The target is a LytTR family transcriptional regulator from Eubacterium ventriosum.

Target sequence: MLELKDGRKIIINSIVYTTFSGHYVTIFMSDGEQIQTRSTQKDFEKMMESFGQLIPSFKGVMVNLEQVDGIEEDRFRMKDGEFVPISRRKYGEVKKQYTDFLMKKLMEKEET

Starting nanobody, numbered sequentially along the chain: EVQLVESGGGLVQAGGSLRLSCVASGIPISDLPLAWYRQPPGNERDWVATIVGDRIKYADSVKGRFTVSRDNAKNTLYLQMNSLEPEDTATYYCWDLVRNIWGQGTLVTVSS

Co-folded model of the target and the binder:
């Protein structure tokens, strides 16, 4: 559960991706809702770090790996049909982060 | 275009051995993060093994009996299955984790 500065509470798994512009983060939700909150990119990324499922994919963009359906044409294909860009320069790193995320989920299911 | 084609399934007696193949096209198999899954009749797909680079992981139910390997010259992933049991009866699938691409499957039937 993520609590915004204005008191609103958001379920992390409902976040599809986020964009940063100026002093604001825009949070794109799985139900189509867009939520905007004041934060720096660094502060927002730090707050999200403990959940382990949002990663930077492109300048000013974070993607929720739980909402990814796969990689297609060097972009994340999202479960809701959206595409989220992956930086060409960071593609190998981002692909590795996604692969590691998938491996972790597989091992967690095996242990239950 | 990445395509995966499984083969090598068939009928085998309990205690026997079988080797499955997954032939990849469109990209070198050494660059693919791959998994074997199986779907027993009337059940959900179960994870069997994953190979990413030099890292190989196995489900507890197949450890010591199944071995994953690659032949880069043939662009083929193998699943060597030893000490087969009737509960290993399933359709076996090869899966590209990152691209979320599945093969058509190959049926393995283990008789008592």
């Amino acid at each position: 559960m993520l609590e915004l500065k204005d008191g609103r509470k958001i379920i992390i798994n409902s976040i599809v991706y986020t964009t940063f512009s100026g002093h604001y983060v825009t949070i794109f939700m799985s139900d189509g809702e867009q939520i905007q909150t004041r934060s720096t990119q660094k502060d927002f990324e730090k707050m999200m770090e403990s959940f382990g499922q949002l990663i930077p994919s492109f300048k000013g963009v974070m993607v929720n790996l739980e909402q990814v359906d796969g990689i297609e044409e060097d972009r994340f294909r999202m479960k809701d049909g959206e595409f989220v860009p992956i930086s060409r320069r960071k593609y190998g790193e981002v692909k590795k982060q996604y692969t590691d995320f998938l491996m972790k989920k597989l091992m967690e299911k095996e242990e239950t | 275009e990445v395509q995966l084609v499984e083969s090598g399934g068939g009928l085998v007696q309990a205690g026997g051995s079988l080797r499955l193949s997954c032939v990849a096209s469109g990209i070198p198999i050494s660059d693919l993060p791959l998994a074997w899954y199986r779907q027993p009749p009337g059940n959900e797909r179960d994870w069997v093994a994953t190979i990413v680079g030099d890292r190989i992981k196995y489900a507890d139910s197949v450890k010591g009996r199944f071995t994953v390997s690659r032949d880069n010259a043939k662009n083929t992933l193998y699943l060597q299955m030893n000490s087969l049991e009737p509960e290993d009866t399933a359709t076996y699938y090869c899966w590209d984790l990152v691209r979320n691409i599945w093969g058509q499957g190959t049926l393995v039937t283990v008789s008592s």

All structures and outcomes described here are computational predictions, and none has been measured in the laboratory.

## Step 1: Positions 50 and 98

Thr50Phe+Val98Ile, in the binder's CDR2 and CDR3, ranks higher than the starting design and is carried forward. Thr50 rests only against target Met103, whereas Phe50 also reaches Leu106 and Met107, a helical hydrophobic patch suited to an aromatic ring. Ile98 keeps valine's backbone hydrogen bond with target Ile71 and its packing against Lys95, but trades packing against Ile71 for Tyr98 and Thr99.

Elsewhere, binder Trp47 leaves target Leu106, binder Asp60 loses a backbone hydrogen bond to target Glu110, and binder Arg99 is no longer near the similarly charged target Lys95. This step alone cannot credit either change.

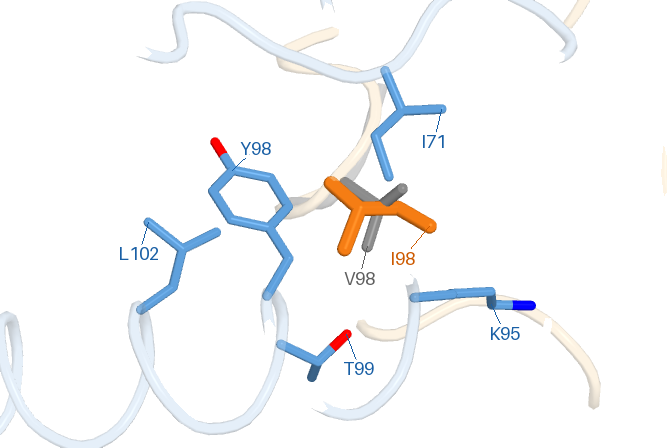
Val98Ile beside target Ile71, Lys95, Tyr98, Thr99 and Leu102, with the old side chain in gray, the new one in orange and target residues in blue. Here and below, any dashes link polar atoms that lie close in one sampled model; the description keeps to bonds found in a majority of the models.

## Step 2: Positions 50 and 100

With Phe50Met+Asn100His, the design ranks far lower than the best design so far. The changes remove the ring covering target Met103, Leu106 and Met107, along with the CDR3 asparagine that hydrogen-bonds to target Asp69, including its backbone. The variant cannot be placed reliably on the target, so its contacts are unknown, and either loss could be responsible.

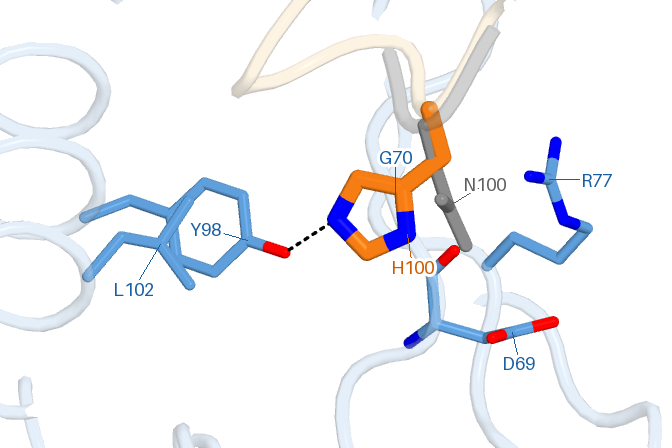
Asn100His with target Asp69, Gly70, Arg77, Tyr98 and Leu102.

## Step 3: Positions 98 and 100

Ile98Val+Asn100His also ranks far lower. Binder Phe50 is intact this time, but the side chain facing target Lys95, Tyr98 and Thr99 is shortened, and the partner of target Asp69 is again replaced. No dependable binding mode emerges. Histidine is common to this step and the previous one, which suggests, without isolating the effect, that its ring cannot reproduce the hydrogen bonds of asparagine.

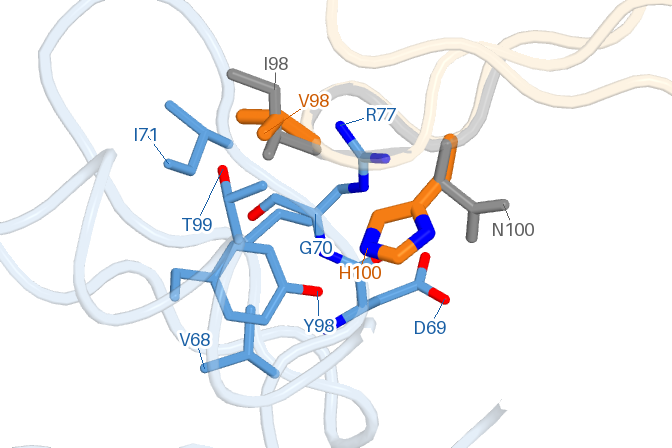
Ile98Val+Asn100His laid onto the earlier design's pose, with target Val68, Asp69, Gly70, Ile71, Arg77, Tyr98 and Thr99.

## Step 4: Positions 98 and 99

The CDR3 pair Ile98Val+Arg99Thr ranks lower. In the best design so far, binder Ile98 and Arg99 form backbone hydrogen bonds with the target strand residues Ile71 and Arg77, respectively. A short, branched threonine might alter the loop shape that supports these bonds, but the variant's placement is too uncertain to show this, and the two changes are not separated.

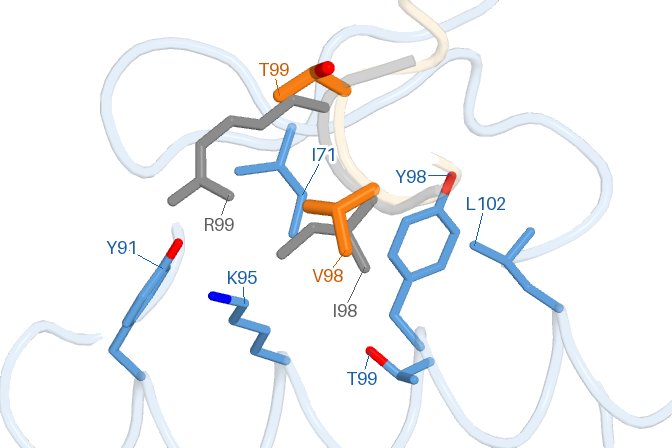
Ile98Val+Arg99Thr near target Ile71, Tyr91, Lys95, Tyr98, Thr99 and Leu102.

## Step 5: Positions 97 and 99

Leu97Tyr+Arg99Tyr puts two aromatic rings into CDR3, and the result ranks far lower. Beforehand, binder Leu97 only grazes target Leu102 and Met103, while binder Arg99 has its backbone hydrogen bond with target Arg77. The tyrosines may be hard to accommodate along this loop, although there is no trustworthy model of the new complex to confirm it.

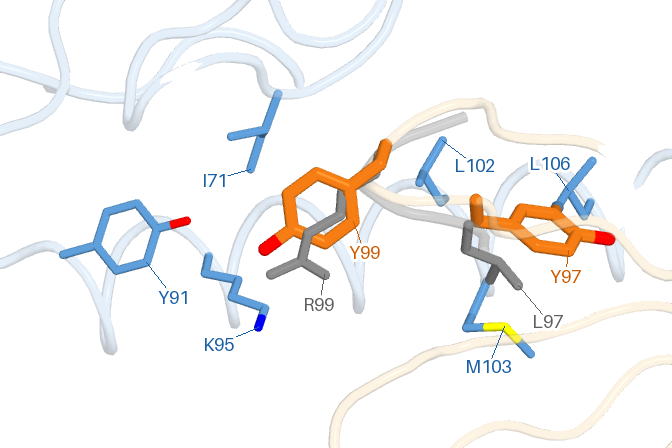
Leu97Tyr+Arg99Tyr with target Ile71, Tyr91, Lys95, Leu102, Met103 and Leu106.

## Step 6: Position 57

Lys57Glu, a charge reversal in CDR2, leaves the ranking about the same and is not kept. Both side chains lie against target Met107, and binder Arg55 gains a contact with target Met103. The methionine probably meets the hydrocarbon portion that lysine and glutamate share, so the terminal charge matters little.

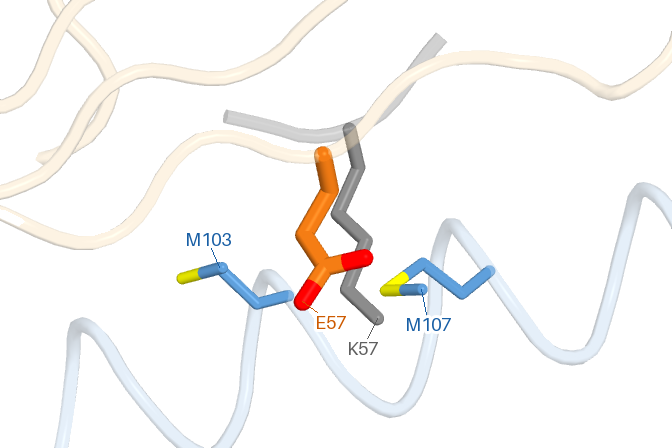
Lys57Glu beside target Met103 and Met107.

## Step 7: Position 33

In CDR1, Pro33Phe ranks lower. Proline sits against target Thr99, and phenylalanine keeps that contact while extending to target Met103. The added contact does not explain the decline, though a large ring may fit awkwardly beside a methionine that binder Phe50 already covers.

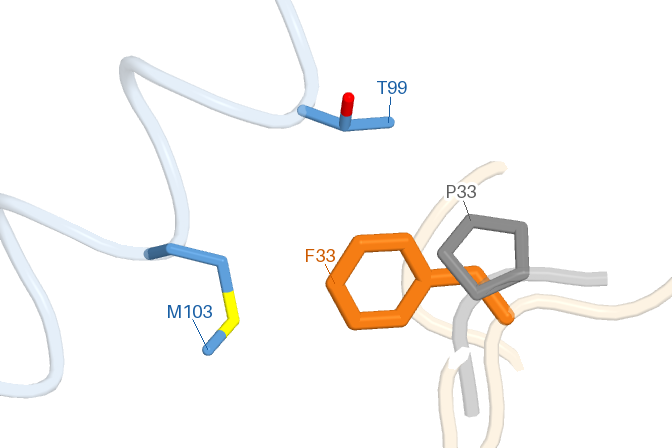
Pro33Phe beside target Thr99 and Met103.

## Step 8: Position 33 again

Pro33Asp ranks higher and becomes the best design so far. In place of proline's packing against target Thr99, aspartate makes only light contact with Thr99 and Lys95. Binder Ile98 meanwhile regains its packing against target Ile71 and loses that against Tyr98. A small acidic residue plausibly suits the neighborhood of a lysine, but no salt bridge appears, and the gain could also come from the adjustment in CDR3.

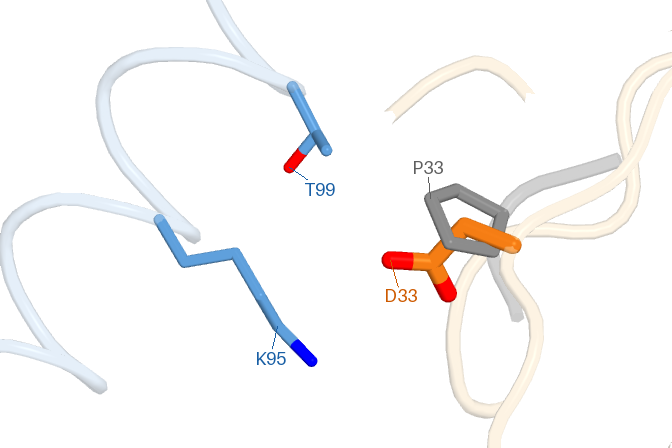
Pro33Asp beside target Lys95 and Thr99.

## Step 9: Positions 52 and 98

Combining Val52Asn+Ile98Trp gives a design that ranks far lower. Binder Val52 in CDR2 offers a nonpolar surface to target Met103, and binder Ile98 fits among target Ile71, Lys95 and Thr99. The changes make the first position polar and the second much bulkier. Either could be disruptive, and the prediction settles on no reliable arrangement that would distinguish them.

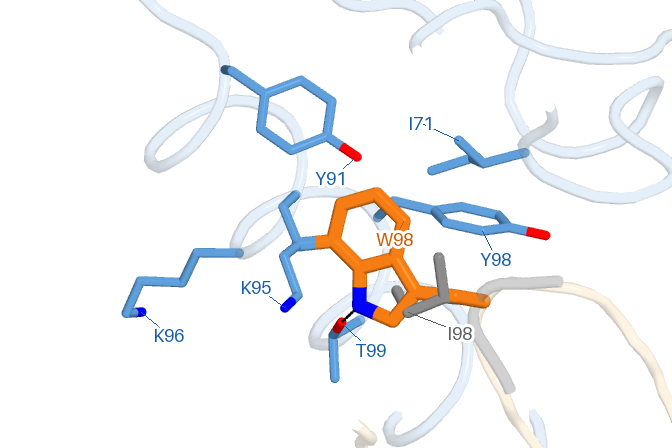
Ile98Trp among target Ile71, Tyr91, Lys95, Lys96, Tyr98 and Thr99.

## Step 10: Position 97

On its own, Leu97Phe ranks lower. Leucine brushes target Tyr98, Leu102 and Met103, and phenylalanine is similarly loose against target Tyr98, Thr99 and Leu102, so its extra bulk brings no firmer packing. Binder Asp33 does gain a salt bridge with target Lys95, which shows that an attractive new contact need not improve the whole design. The contacts leave the decline unexplained.

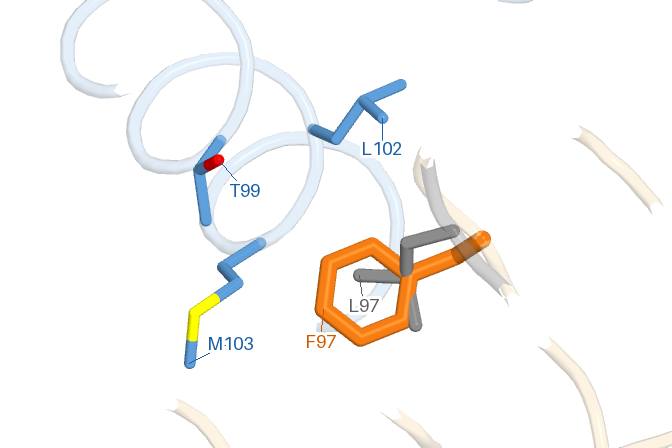
Leu97Phe with target Thr99, Leu102 and Met103.

## Step 11: Position 98

Ile98Val, a return to the starting residue, ranks higher and is carried forward alongside Asp33 and Phe50. Valine preserves the backbone hydrogen bond with target Ile71 and the packing against Ile71 and Lys95, giving up only the contact with Thr99. The smaller side chain may sit more comfortably between the target's strand and helix. This also casts suspicion on the accompanying changes in steps 3 and 4, although those designs still had Pro33.

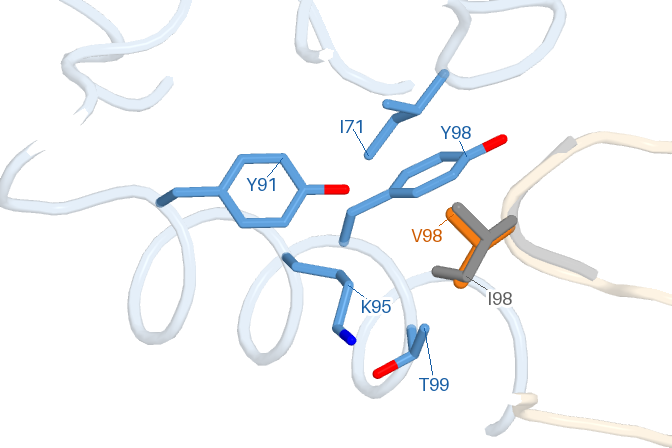
Ile98Val among target Ile71, Tyr91, Lys95, Tyr98 and Thr99.

## Step 12: Position 100

After Asn100Asp, the design ranks far lower. The asparagine's hydrogen bonds to target Asp69 disappear, and the aspartate finds no lasting partner. The two residues are nearly identical in shape, so the likely cause is chemical: an amide that donates hydrogen bonds becomes a carboxylate that cannot, and that would repel Asp69. Binder Asp46 also comes near the similarly charged target Glu110, and new packing of binder Leu97 against target Leu102 does not compensate.

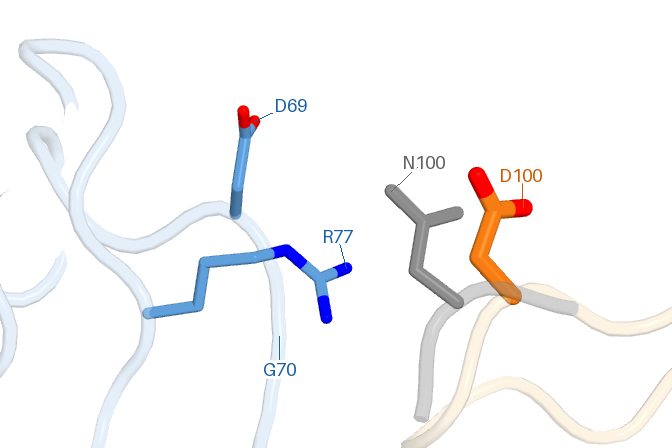
Asn100Asp with target Asp69, Gly70 and Arg77.

## Step 13: Positions 50 and 97

Two conservative changes, Phe50Tyr+Leu97Ile, together rank far lower. Binder Tyr50 retains target Met103 but loses Leu106 and Met107, while binder Ile97 exchanges leucine's light contacts for packing against Met103. At target Leu106, binder Trp47 takes over from binder Trp95. The tyrosine hydroxyl may be poorly tolerated on this nonpolar patch, though the different branching of isoleucine could also contribute.

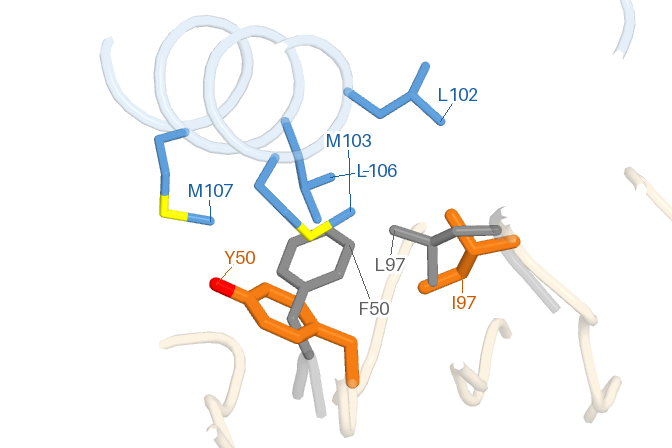
Phe50Tyr+Leu97Ile with target Leu102, Met103, Leu106 and Met107.

## Step 14: Position 50

Phe50Ile ranks lower than the best design so far. Isoleucine still meets target Met103 and Leu106 but no longer reaches Met107, and binder Trp95 loses its contact with target Leu106. Hydrophobicity alone therefore seems insufficient, and the patch is probably better covered by a broad, flat ring.

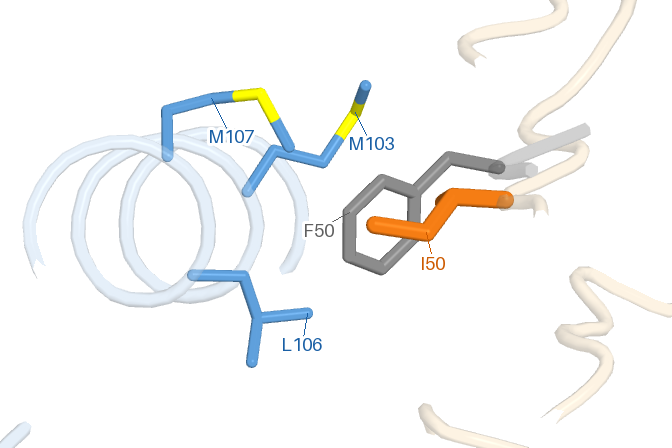
Phe50Ile beside target Met103, Leu106 and Met107.

## Step 15: Position 29

The ranking is essentially unchanged by Ile29Val in CDR1, and isoleucine stays. Neither residue makes a persistent contact with the target, so removing a single carbon here would be expected to have little effect on the interface.

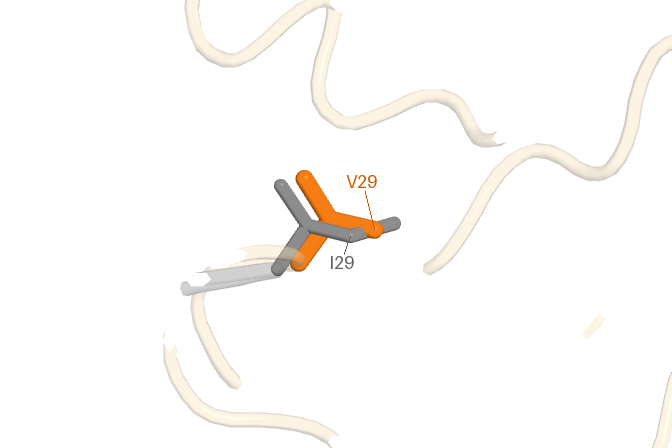
Ile29Val, with no target residue close enough to be drawn.

## Step 16: Position 98 again

Val98Trp ranks far lower. Tryptophan keeps the backbone hydrogen bond with target Ile71 and the contact with Lys95, and adds a hydrogen bond to Thr99, but loses valine's packing against Ile71. Binder Val52 gains a contact with target Thr99, and binder Arg55 is no longer near the positive target Lys96. Since several of these differences look favorable, the likeliest reading is that a compact fit against target Ile71 matters more.

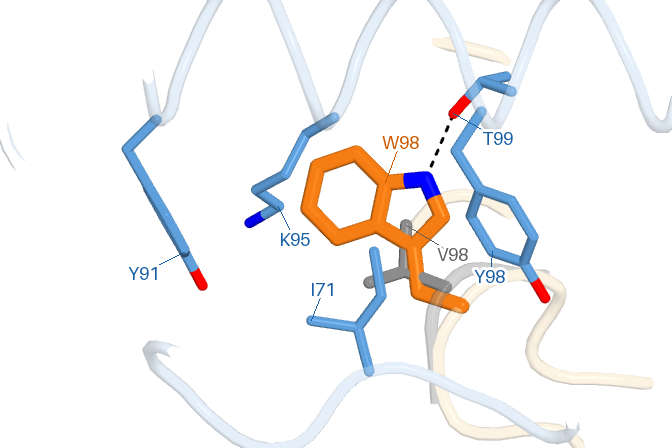
Val98Trp among target Ile71, Tyr91, Lys95, Tyr98 and Thr99.

## Step 17: Position 50 again

Restoring the starting residue through Phe50Thr gives a design that ranks lower. Threonine holds only target Met103, leaving Leu106 and Met107, and binder Trp47 again replaces binder Trp95 against Leu106. This reversal isolates the benefit of phenylalanine over threonine. Taken with step 11, it suggests that Thr50Phe is the useful half of step 1.

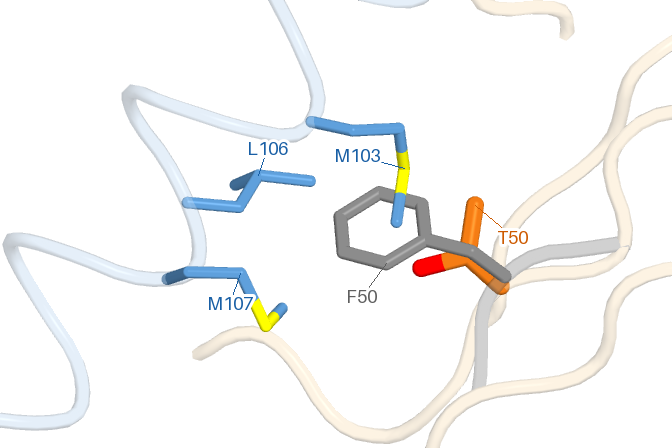
Phe50Thr beside target Met103, Leu106 and Met107.

## Step 18: Positions 31 and 55

Asp31Arg+Arg55Gln, in CDR1 and CDR2, ranks about level with the best design so far and is not adopted. Binder position 31 has no stable target contact with either residue. Binder Arg55 forms a salt bridge with target Asp100 but also lies near the positive Lys96, whereas glutamine only skims target Asp100 and Met103. Losing an attraction and a repulsion together may roughly cancel.

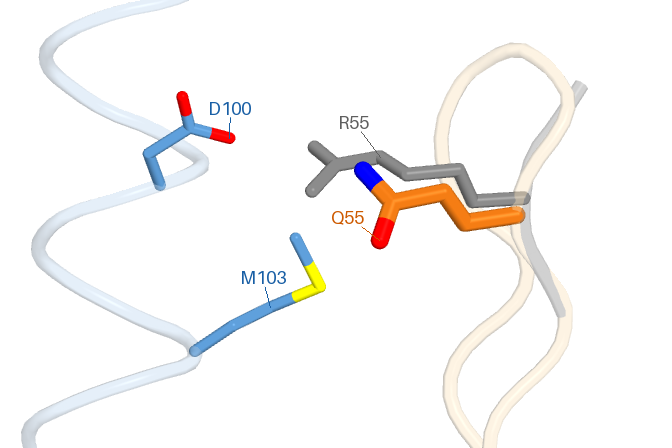
Arg55Gln beside target Asp100 and Met103.

## The resulting design

The best design overall is that of step 11, which differs from the start by Pro33Asp+Thr50Phe. It ranks far higher than the starting nanobody, and its interface is predicted with moderate confidence.

Final sequence: EVQLVESGGGLVQAGGSLRLSCVASGIPISDLDLAWYRQPPGNERDWVAFIVGDRIKYADSVKGRFTVSRDNAKNTLYLQMNSLEPEDTATYYCWDLVRNIWGQGTLVTVSS

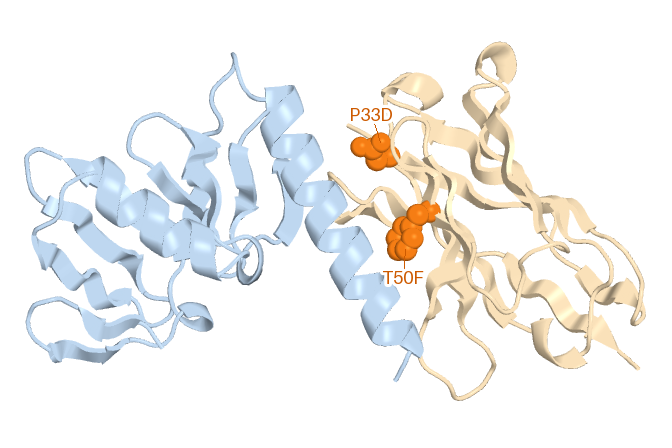
The whole final complex, with the target in pale blue, the binder in pale orange and the side chains that differ from the start as orange spheres.

The predictions favor a binder that engages two regions of this target. On the helical patch of Met103, Leu106 and Met107, phenylalanine is the best residue tried at binder position 50, surrounded by packing from binder Trp47, Val52, Lys57 and Trp95. Along the target's strands, CDR3 does best with a compact valine at 98, which packs against target Ile71 and pairs with its backbone, and a neutral asparagine at 100, which hydrogen-bonds to target Asp69. Binder Arg99 adds a backbone hydrogen bond with target Arg77, though it is never changed alone. At binder position 33, near target Lys95, aspartate is preferred to proline.

On the binder, the predictions argue against threonine or isoleucine at 50, tryptophan at 98, a negative charge at 100, and phenylalanine at 33 or 97. Histidine at 100 and methionine or tyrosine at 50 are suspect, but only on the evidence of paired changes. The changes tried at 29, 31, 55 and 57 make little difference, so predicted binding appears to rest mainly on a nonpolar ring over the target's helix and a closely fitting, hydrogen-bonded CDR3 along its strands.